User: Which surface of the target does this nanobody cover? The target is a heavy metal transport/detoxification protein from Ectothiorhodospiraceae.

Target sequence: METVRIRIEGMSCAHCEASVREALESLPGVERVVSVSAEDDEAAVEGRPDPAMVAQRLEELGFTGMVTDD

Starting nanobody: QVQLQESGGGLVQAGGSLRLTCALSERISDKYSLGWFRQPPGKEREFVASLNLRRGITHYTDSVKGRFTISRDNAENTLYLQMNSLKTEDTAVYYCAAGGGAPGLIERYVEYWGQGTQVTVSS

Predicted complex (target, then binder):
Amino acid sequence: METVRIRIEGMSCAHCEASVREALESLPGVERVVSVSAEDDEAAVEGRPDPAMVAQRLEELGFTGMVTDD
Amino acid sequence: QVQLQESGGGLVQAGGSLRLTCALSERISDKYSLGWFRQPPGKEREFVASLNLRRGITHYTDSVKGRFTISRDNAENTLYLQMNSLKTEDTAVYYCAAGGGAPGLIERYVEYWGQGTQVTVSS
């Protein structure tokens, strides 16, 4: 199972982390959300989500997100 | 608990300038953005400007670009809004805010609000 890292700008607290976790859990291609960290401006998921769909969902939620190239 | 207190509002003629100040009771994490919202008479509160503390990136609503400047003094835990070339449409209660969202602050992710300061621009 592949781990995908996502850089996310705009998370300030635990409430933001919870909103992001819920949104990522509902995305096609995401099998499991491993972590969401406002401290690190990052999330990690297992699966193969479409990077464009990830970015769009996070933008709709009020954040800026990008799957990183690793 | 972070407390925000605005000051510097008042009555000013169109074309004039005001500088709003927001004092924070303590240092806040750099994960936050600081910013300003305003509520014009009879309208919903709207975003004005924000400053992302970690990145130093500013964002402004279109109607104030080139006229308003957001800045802060890290040593004094103070946020500023310099308002130049004021128009009657800038009349509103201005609120200092701290919270999340990108590229600018989003009202539903604001965690801390000030009490507001009235700005009135007369012709």

Expert: It covers the cysteine-bearing loop and adjoining helix, from G10 to C16, an acidic patch of E9, E39 and D41, and the stretch from L61 to F63. Numbering is sequential along each chain, with no antibody scheme. All structures and outcomes here are computed predictions, and none comes from an assay.

User: The first candidate is G101Q+E111I, in CDR3. G101 forms a backbone hydrogen bond with target G10, and E111 grazes target C13. Does the pair hurt binding?

Expert: Yes, it hurts predicted binding, so the starting design remains the baseline. No reliable complex emerges. Glutamine may fit poorly where the two backbones meet, but either substitution could be responsible.

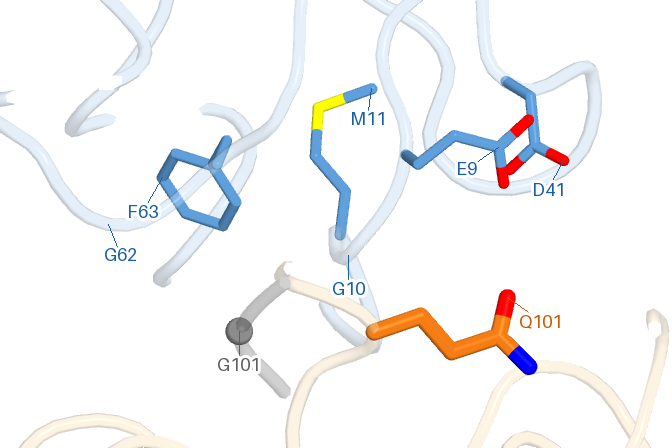
G101Q overlaid on the baseline pose, with the old residue gray, the new one orange, and target residues including G10, M11 and F63 blue. Each close-up shows one of several predicted models, with close polar atoms joined by dashes; the text follows the consensus of the predictions, so the two can differ.

User: Next is K31R+A102F. K31 in CDR1 rests against target S12 and A38. A102 in CDR3 touches target E9 and F63 and bonds backbone to backbone with G62. Is this likely to hurt the interaction?

Expert: No, it is expected to help, and it becomes the baseline. R31 keeps the old contacts and adds a salt bridge to target E39 and a hydrogen bond to the S12 backbone. F102 keeps the G62 bond, lies against target E9 and T64, and bonds to T64 through its backbone. Binder R54 also gains a bond to target A38, and binder Y109 reaches target S19. Both larger side chains plausibly extend the interface, though their shares cannot be separated.

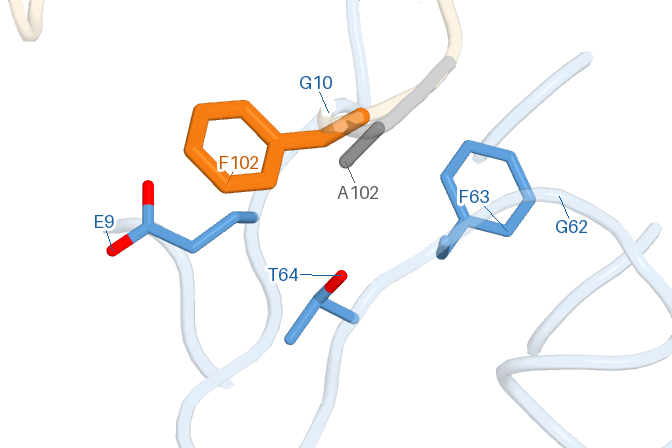
A102F beside target E9, G62, F63 and T64.

User: G101L+F102T changes the neighbours that bond to target G10, G62 and T64. My claim is that this candidate and the baseline bind about equally. True or false?

Expert: False; it is predicted to bind far worse, with no dependable placement on the target. Leucine may crowd the close backbone approach, or threonine may give up useful aromatic packing.

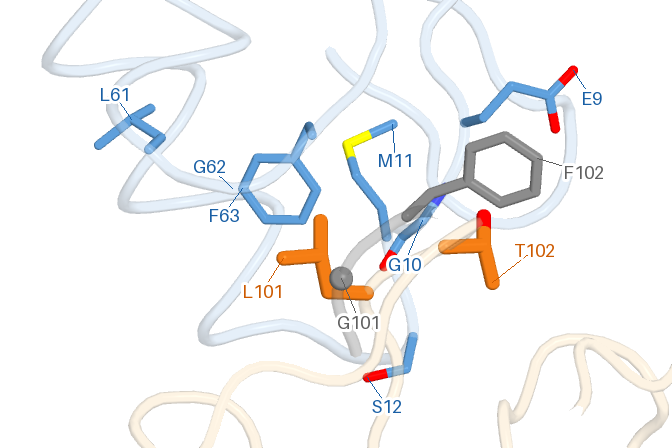
G101L+F102T overlaid on the baseline pose, near target E9, G10 and G62.

User: G99 in CDR3 only brushes target S12. Is G99L bad news for binding?

Expert: Yes, very bad news in the prediction, which no longer settles on a bound arrangement. This substitution stands alone, so position 99 matters despite its faint contact. The loop probably needs glycine's small size or its unusual backbone angles.

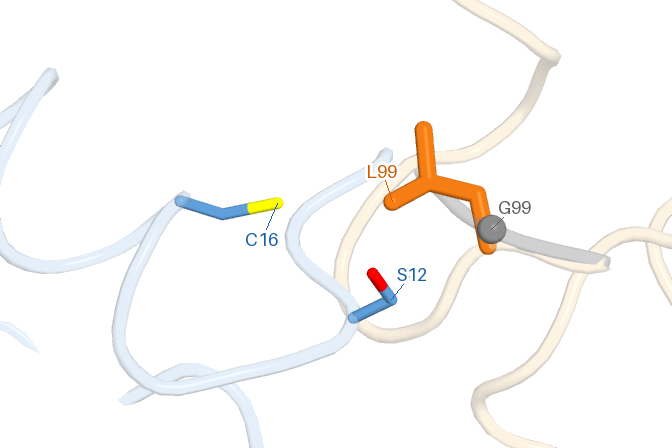
G99L overlaid on the baseline pose, near target S12 and C16.

User: R55 in CDR2 forms salt bridges with target E9 and D41, but sits near the positive target R7. Is R55E harmful or helpful?

Expert: Very harmful, according to the prediction, and the new contacts are too uncertain to describe. Glutamate would face two acidic side chains, and that repulsion likely outweighs any attraction to R7.

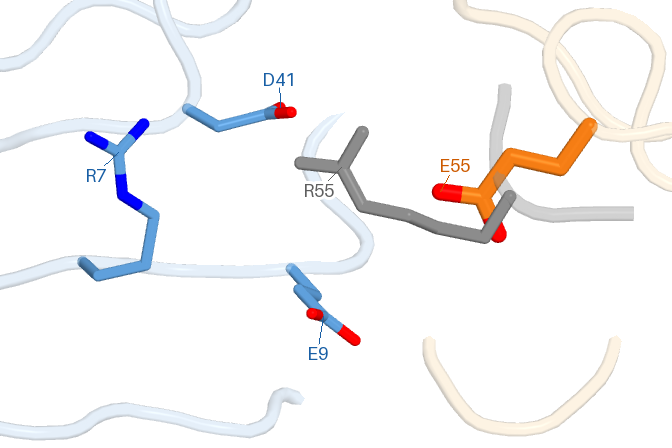
R55E with target R7, E9 and D41.

User: Y109 in CDR3 nestles against target H15, C16, S19 and F63. Give a verdict on Y109F: tighter, looser or the same?

Expert: Tighter, as modelled, and it joins the baseline. F109 contacts target C16, S19, L61 and F63. Only the hydroxyl is removed, which suggests that this largely nonpolar patch suits a ring with no polar group to bury.

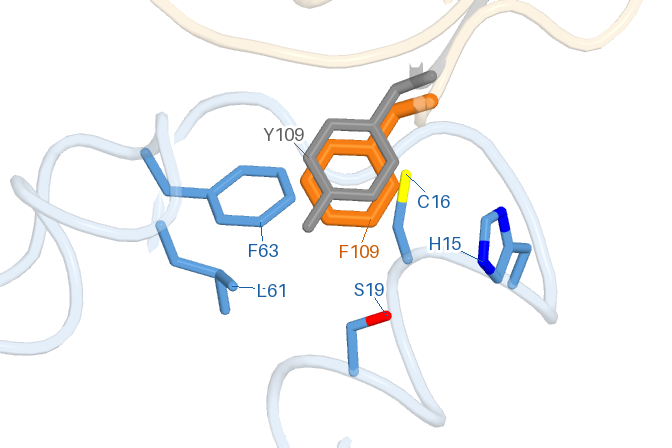
Y109F among target H15, C16, S19, L61 and F63.

User: Y32 in CDR1 leans on target S12, and binder R55 pairs with target E9. Does Y32I+R55S hurt binding?

Expert: Yes, predicted binding suffers greatly, and no convincing complex forms. Serine cannot supply the salt bridge, and isoleucine may not cover S12 as a flat ring does. Either loss could explain the result.

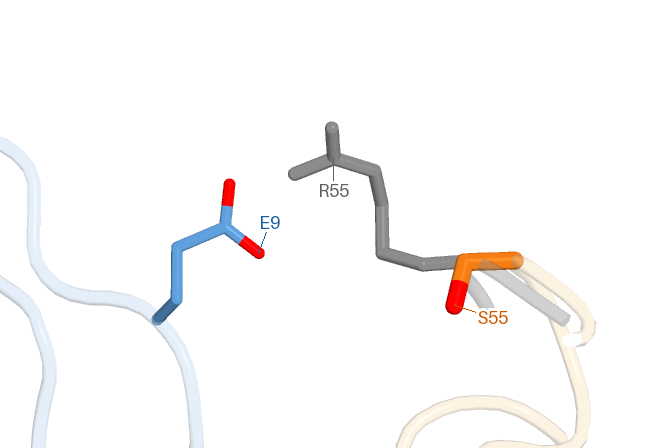
R55S overlaid on the baseline pose, beside target E9.

User: R55Y+I106V replaces that same partner of target E9, along with a CDR3 residue touching target G62. Is it likely to hurt the interaction?

Expert: No, it is predicted to help, and both substitutions carry forward. Y55 lies against E9 and hydrogen bonds to it, while V106 still meets G62. Binder R31 gains packing against target E39 but loses its bond to S12. Tyrosine may engage E9 without putting a positive charge near target R7, although valine could also contribute. A salt bridge from position 55 is evidently dispensable.

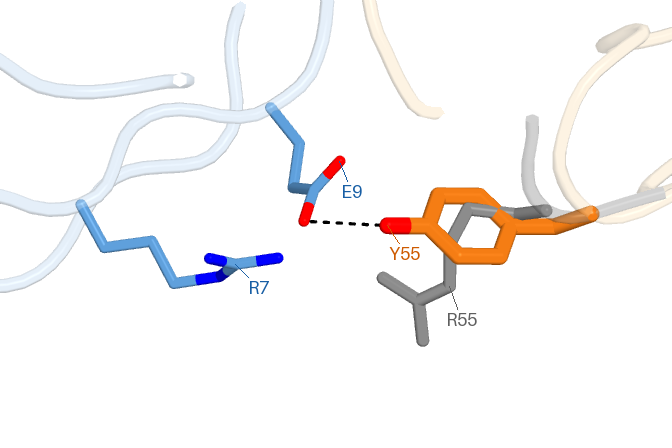
R55Y with target R7 and E9.

User: Y32F+G99R alters two residues at target S12, the first resting on it and the second skimming it. True or false: this binds about as well as the baseline?

Expert: False; computed binding is far worse, with no trustworthy pose. Given G99L, losing the glycine is the likelier cause, but removing the hydroxyl of binder Y32 may matter too.

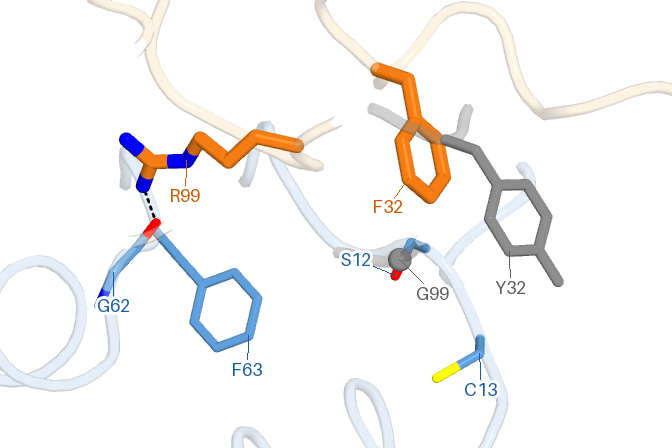
Y32F+G99R with target S12, C13, G62 and F63.

User: I57 in CDR2 has no consistent target contact, and G104 in CDR3 hardly reaches target G62. Is I57S+G104T bad news?

Expert: No, it is good news for predicted binding and gives a new baseline. Neither new residue holds a steady contact, although the backbone of binder R108 gains a hydrogen bond to target H15. An effect on loop shape is possible, but the contacts at the substituted positions do not explain the gain.

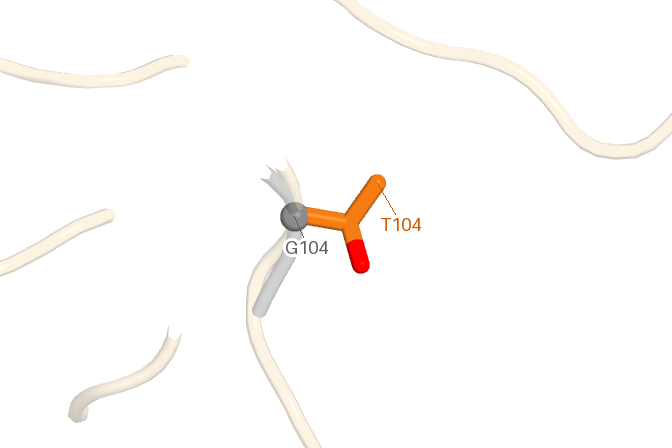
G104T, with no target residue near enough to be drawn.

User: The backbones of binder G100 and G101 bond to target S12 and G10, respectively. Is G100D+G101Q harmful or helpful?

Expert: Strongly harmful, as computed, leaving the nanobody without a well-defined position. Backbone bonds need no side chain, so adding side chains here probably crowds the target loop or bends CDR3 out of register.

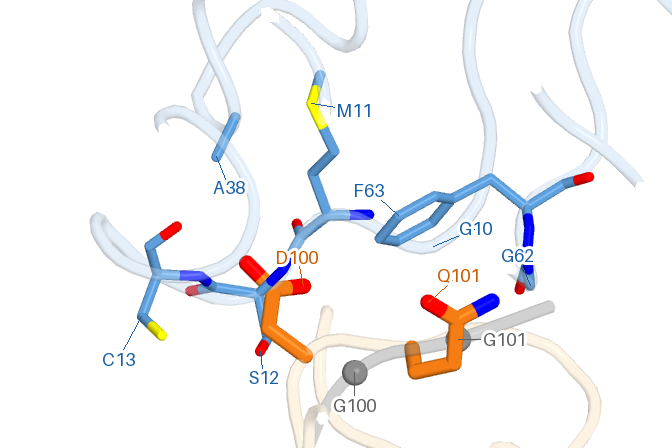
G100D+G101Q overlaid on the baseline pose, near target G10, M11, S12 and C13.

User: G100D+V106L changes the glycine bonded to target S12 and the valine against target G62. Tighter, looser or the same?

Expert: Much looser in the prediction, with no reliable contacts to read. Position 106 has already accommodated isoleucine, which is leucine's size, so suspicion falls mainly on G100D, though it is not isolated.

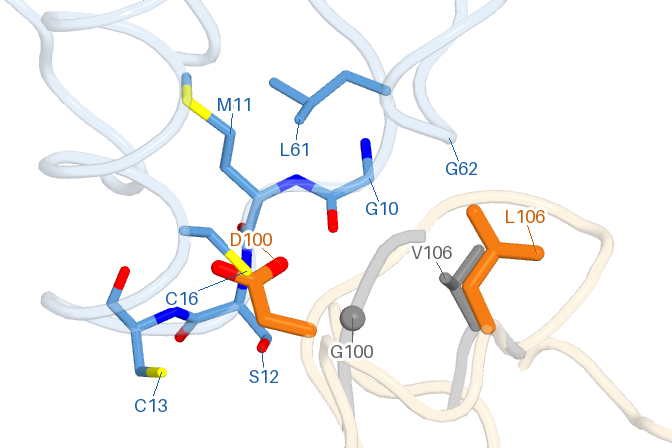
G100D+V106L overlaid on the baseline pose, near target S12, C13, L61 and G62.

User: Consider G100K+F102W. G100 bonds to target S12, while F102 touches target E9 and T64 and pairs its backbone with G62 and T64. Does this hurt binding?

Expert: Yes, modelled binding drops sharply, and the complex is unresolved. Candidates with either charge at position 100 fare badly, which points toward a need for small size or flexibility. Tryptophan's bulk may add to the problem.

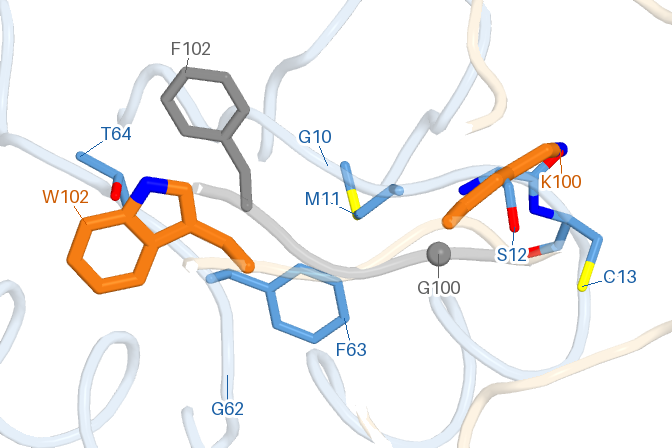
G100K+F102W overlaid on the baseline pose, near target S12, G62 and T64.

User: The backbone of binder R108 bonds to target H15, and binder F109 sits among target H15, C16, S19, L61 and F63. Is R108F+F109S likely to weaken the interaction?

Expert: Yes, it is expected to weaken it greatly. F108 keeps the backbone bond and lies against H15 and S19, but S109 only skims target S12, H15 and C16. A ring next door apparently cannot make up for vacating the nonpolar patch.

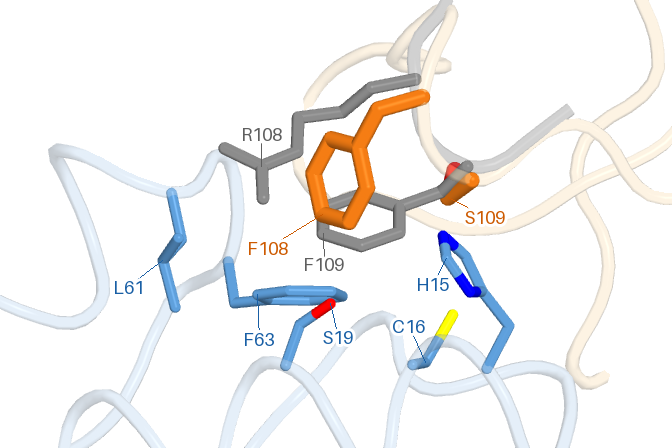
R108F+F109S with target H15, C16, S19, L61 and F63.

User: F102L+R108Q replaces the ring against target E9 and T64 and the arginine whose backbone bonds to target H15. I claim binding stays about equal to the baseline. True or false?

Expert: False; predicted binding is far weaker. Q108 retains the H15 bond. L102 touches target E9 and G10 and keeps its G62 bond, but loses T64 entirely. Binder Y55 and V106 also lose their packing against E9 and G62. The ring may help seat the surrounding interface, though losing arginine's charge could contribute.

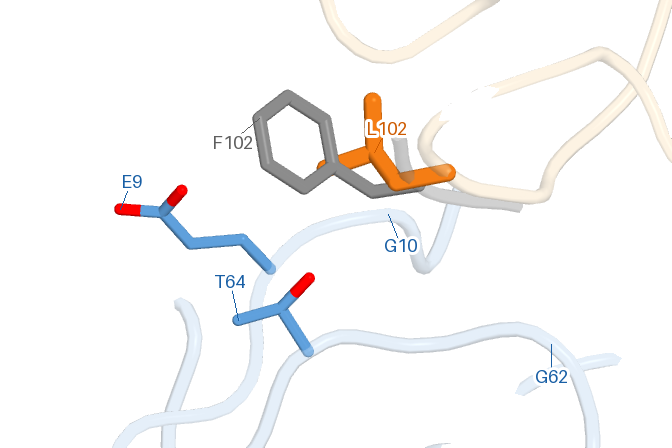
F102L with target E9, G10, G62 and T64.

User: G99Q+F102I changes the glycine grazing target S12 and that same ring over E9 and T64. Is it bad news?

Expert: Yes, the computed loss is large, and no credible bound structure appears. This fits the other replacements of G99, while branched isoleucine may also be a poor stand-in for the ring.

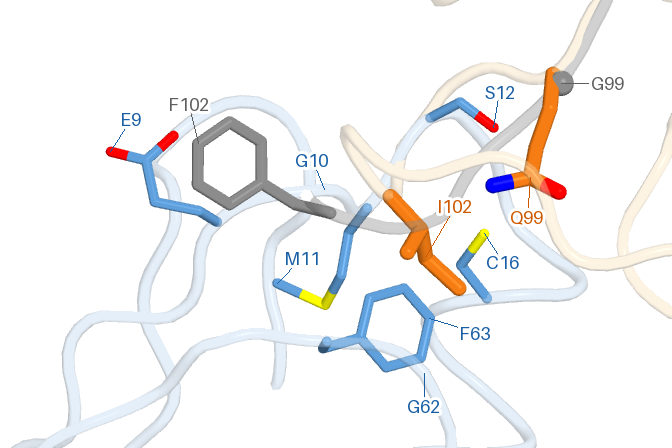
G99Q+F102I overlaid on the baseline pose, near target E9, G10, S12 and G62.

User: Which design comes out best overall?

Expert: The one carrying K31R+R55Y+I57S+A102F+G104T+I106V+Y109F. It is predicted to bind far better than the start, with a confidently modelled interface.

Its sequence: QVQLQESGGGLVQAGGSLRLTCALSERISDRYSLGWFRQPPGKEREFVASLNLRYGSTHYTDSVKGRFTISRDNAENTLYLQMNSLKTEDTAVYYCAAGGGFPTLVERFVEYWGQGTQVTVSS

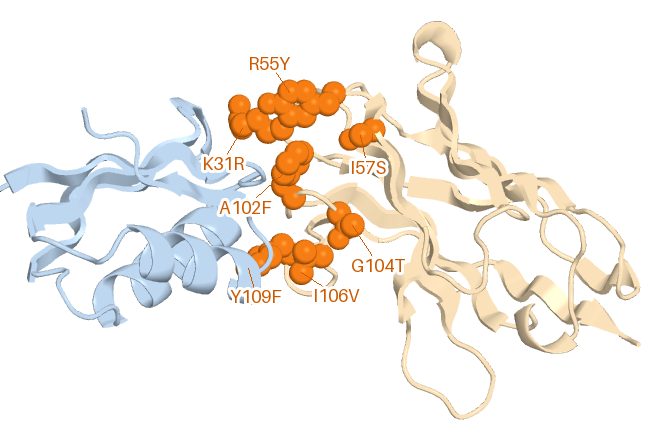
The whole final complex, with the target pale blue, the binder pale orange, and side chains that differ from the start as orange spheres.

User: What does this target want from a binder?

Expert: The predictions favor a CDR3 that brings its backbone close, with binder positions 100, 101 and 102 bonding to target S12, G10, G62 and T64. Glycine is preferred at 99 through 101, with the cleanest evidence at 99. Phenylalanine at 109 suits the patch around target C16, L61 and F63. Phenylalanine also appears best at 102, over target E9 and T64, although that position never changes alone.

At the acidic patch, the favored design has binder R31 against target A38 and E39, binder R54 forming salt bridges with E9 and D41, and a long hydrogen-bond donor, tyrosine, at 55 facing E9. Binder Y32 and V106 add packing against target S12 and G62.

The predictions argue against adding side chains to the glycine run, placing a negative charge at 55, or trading the rings at 102 and 109 for smaller side chains.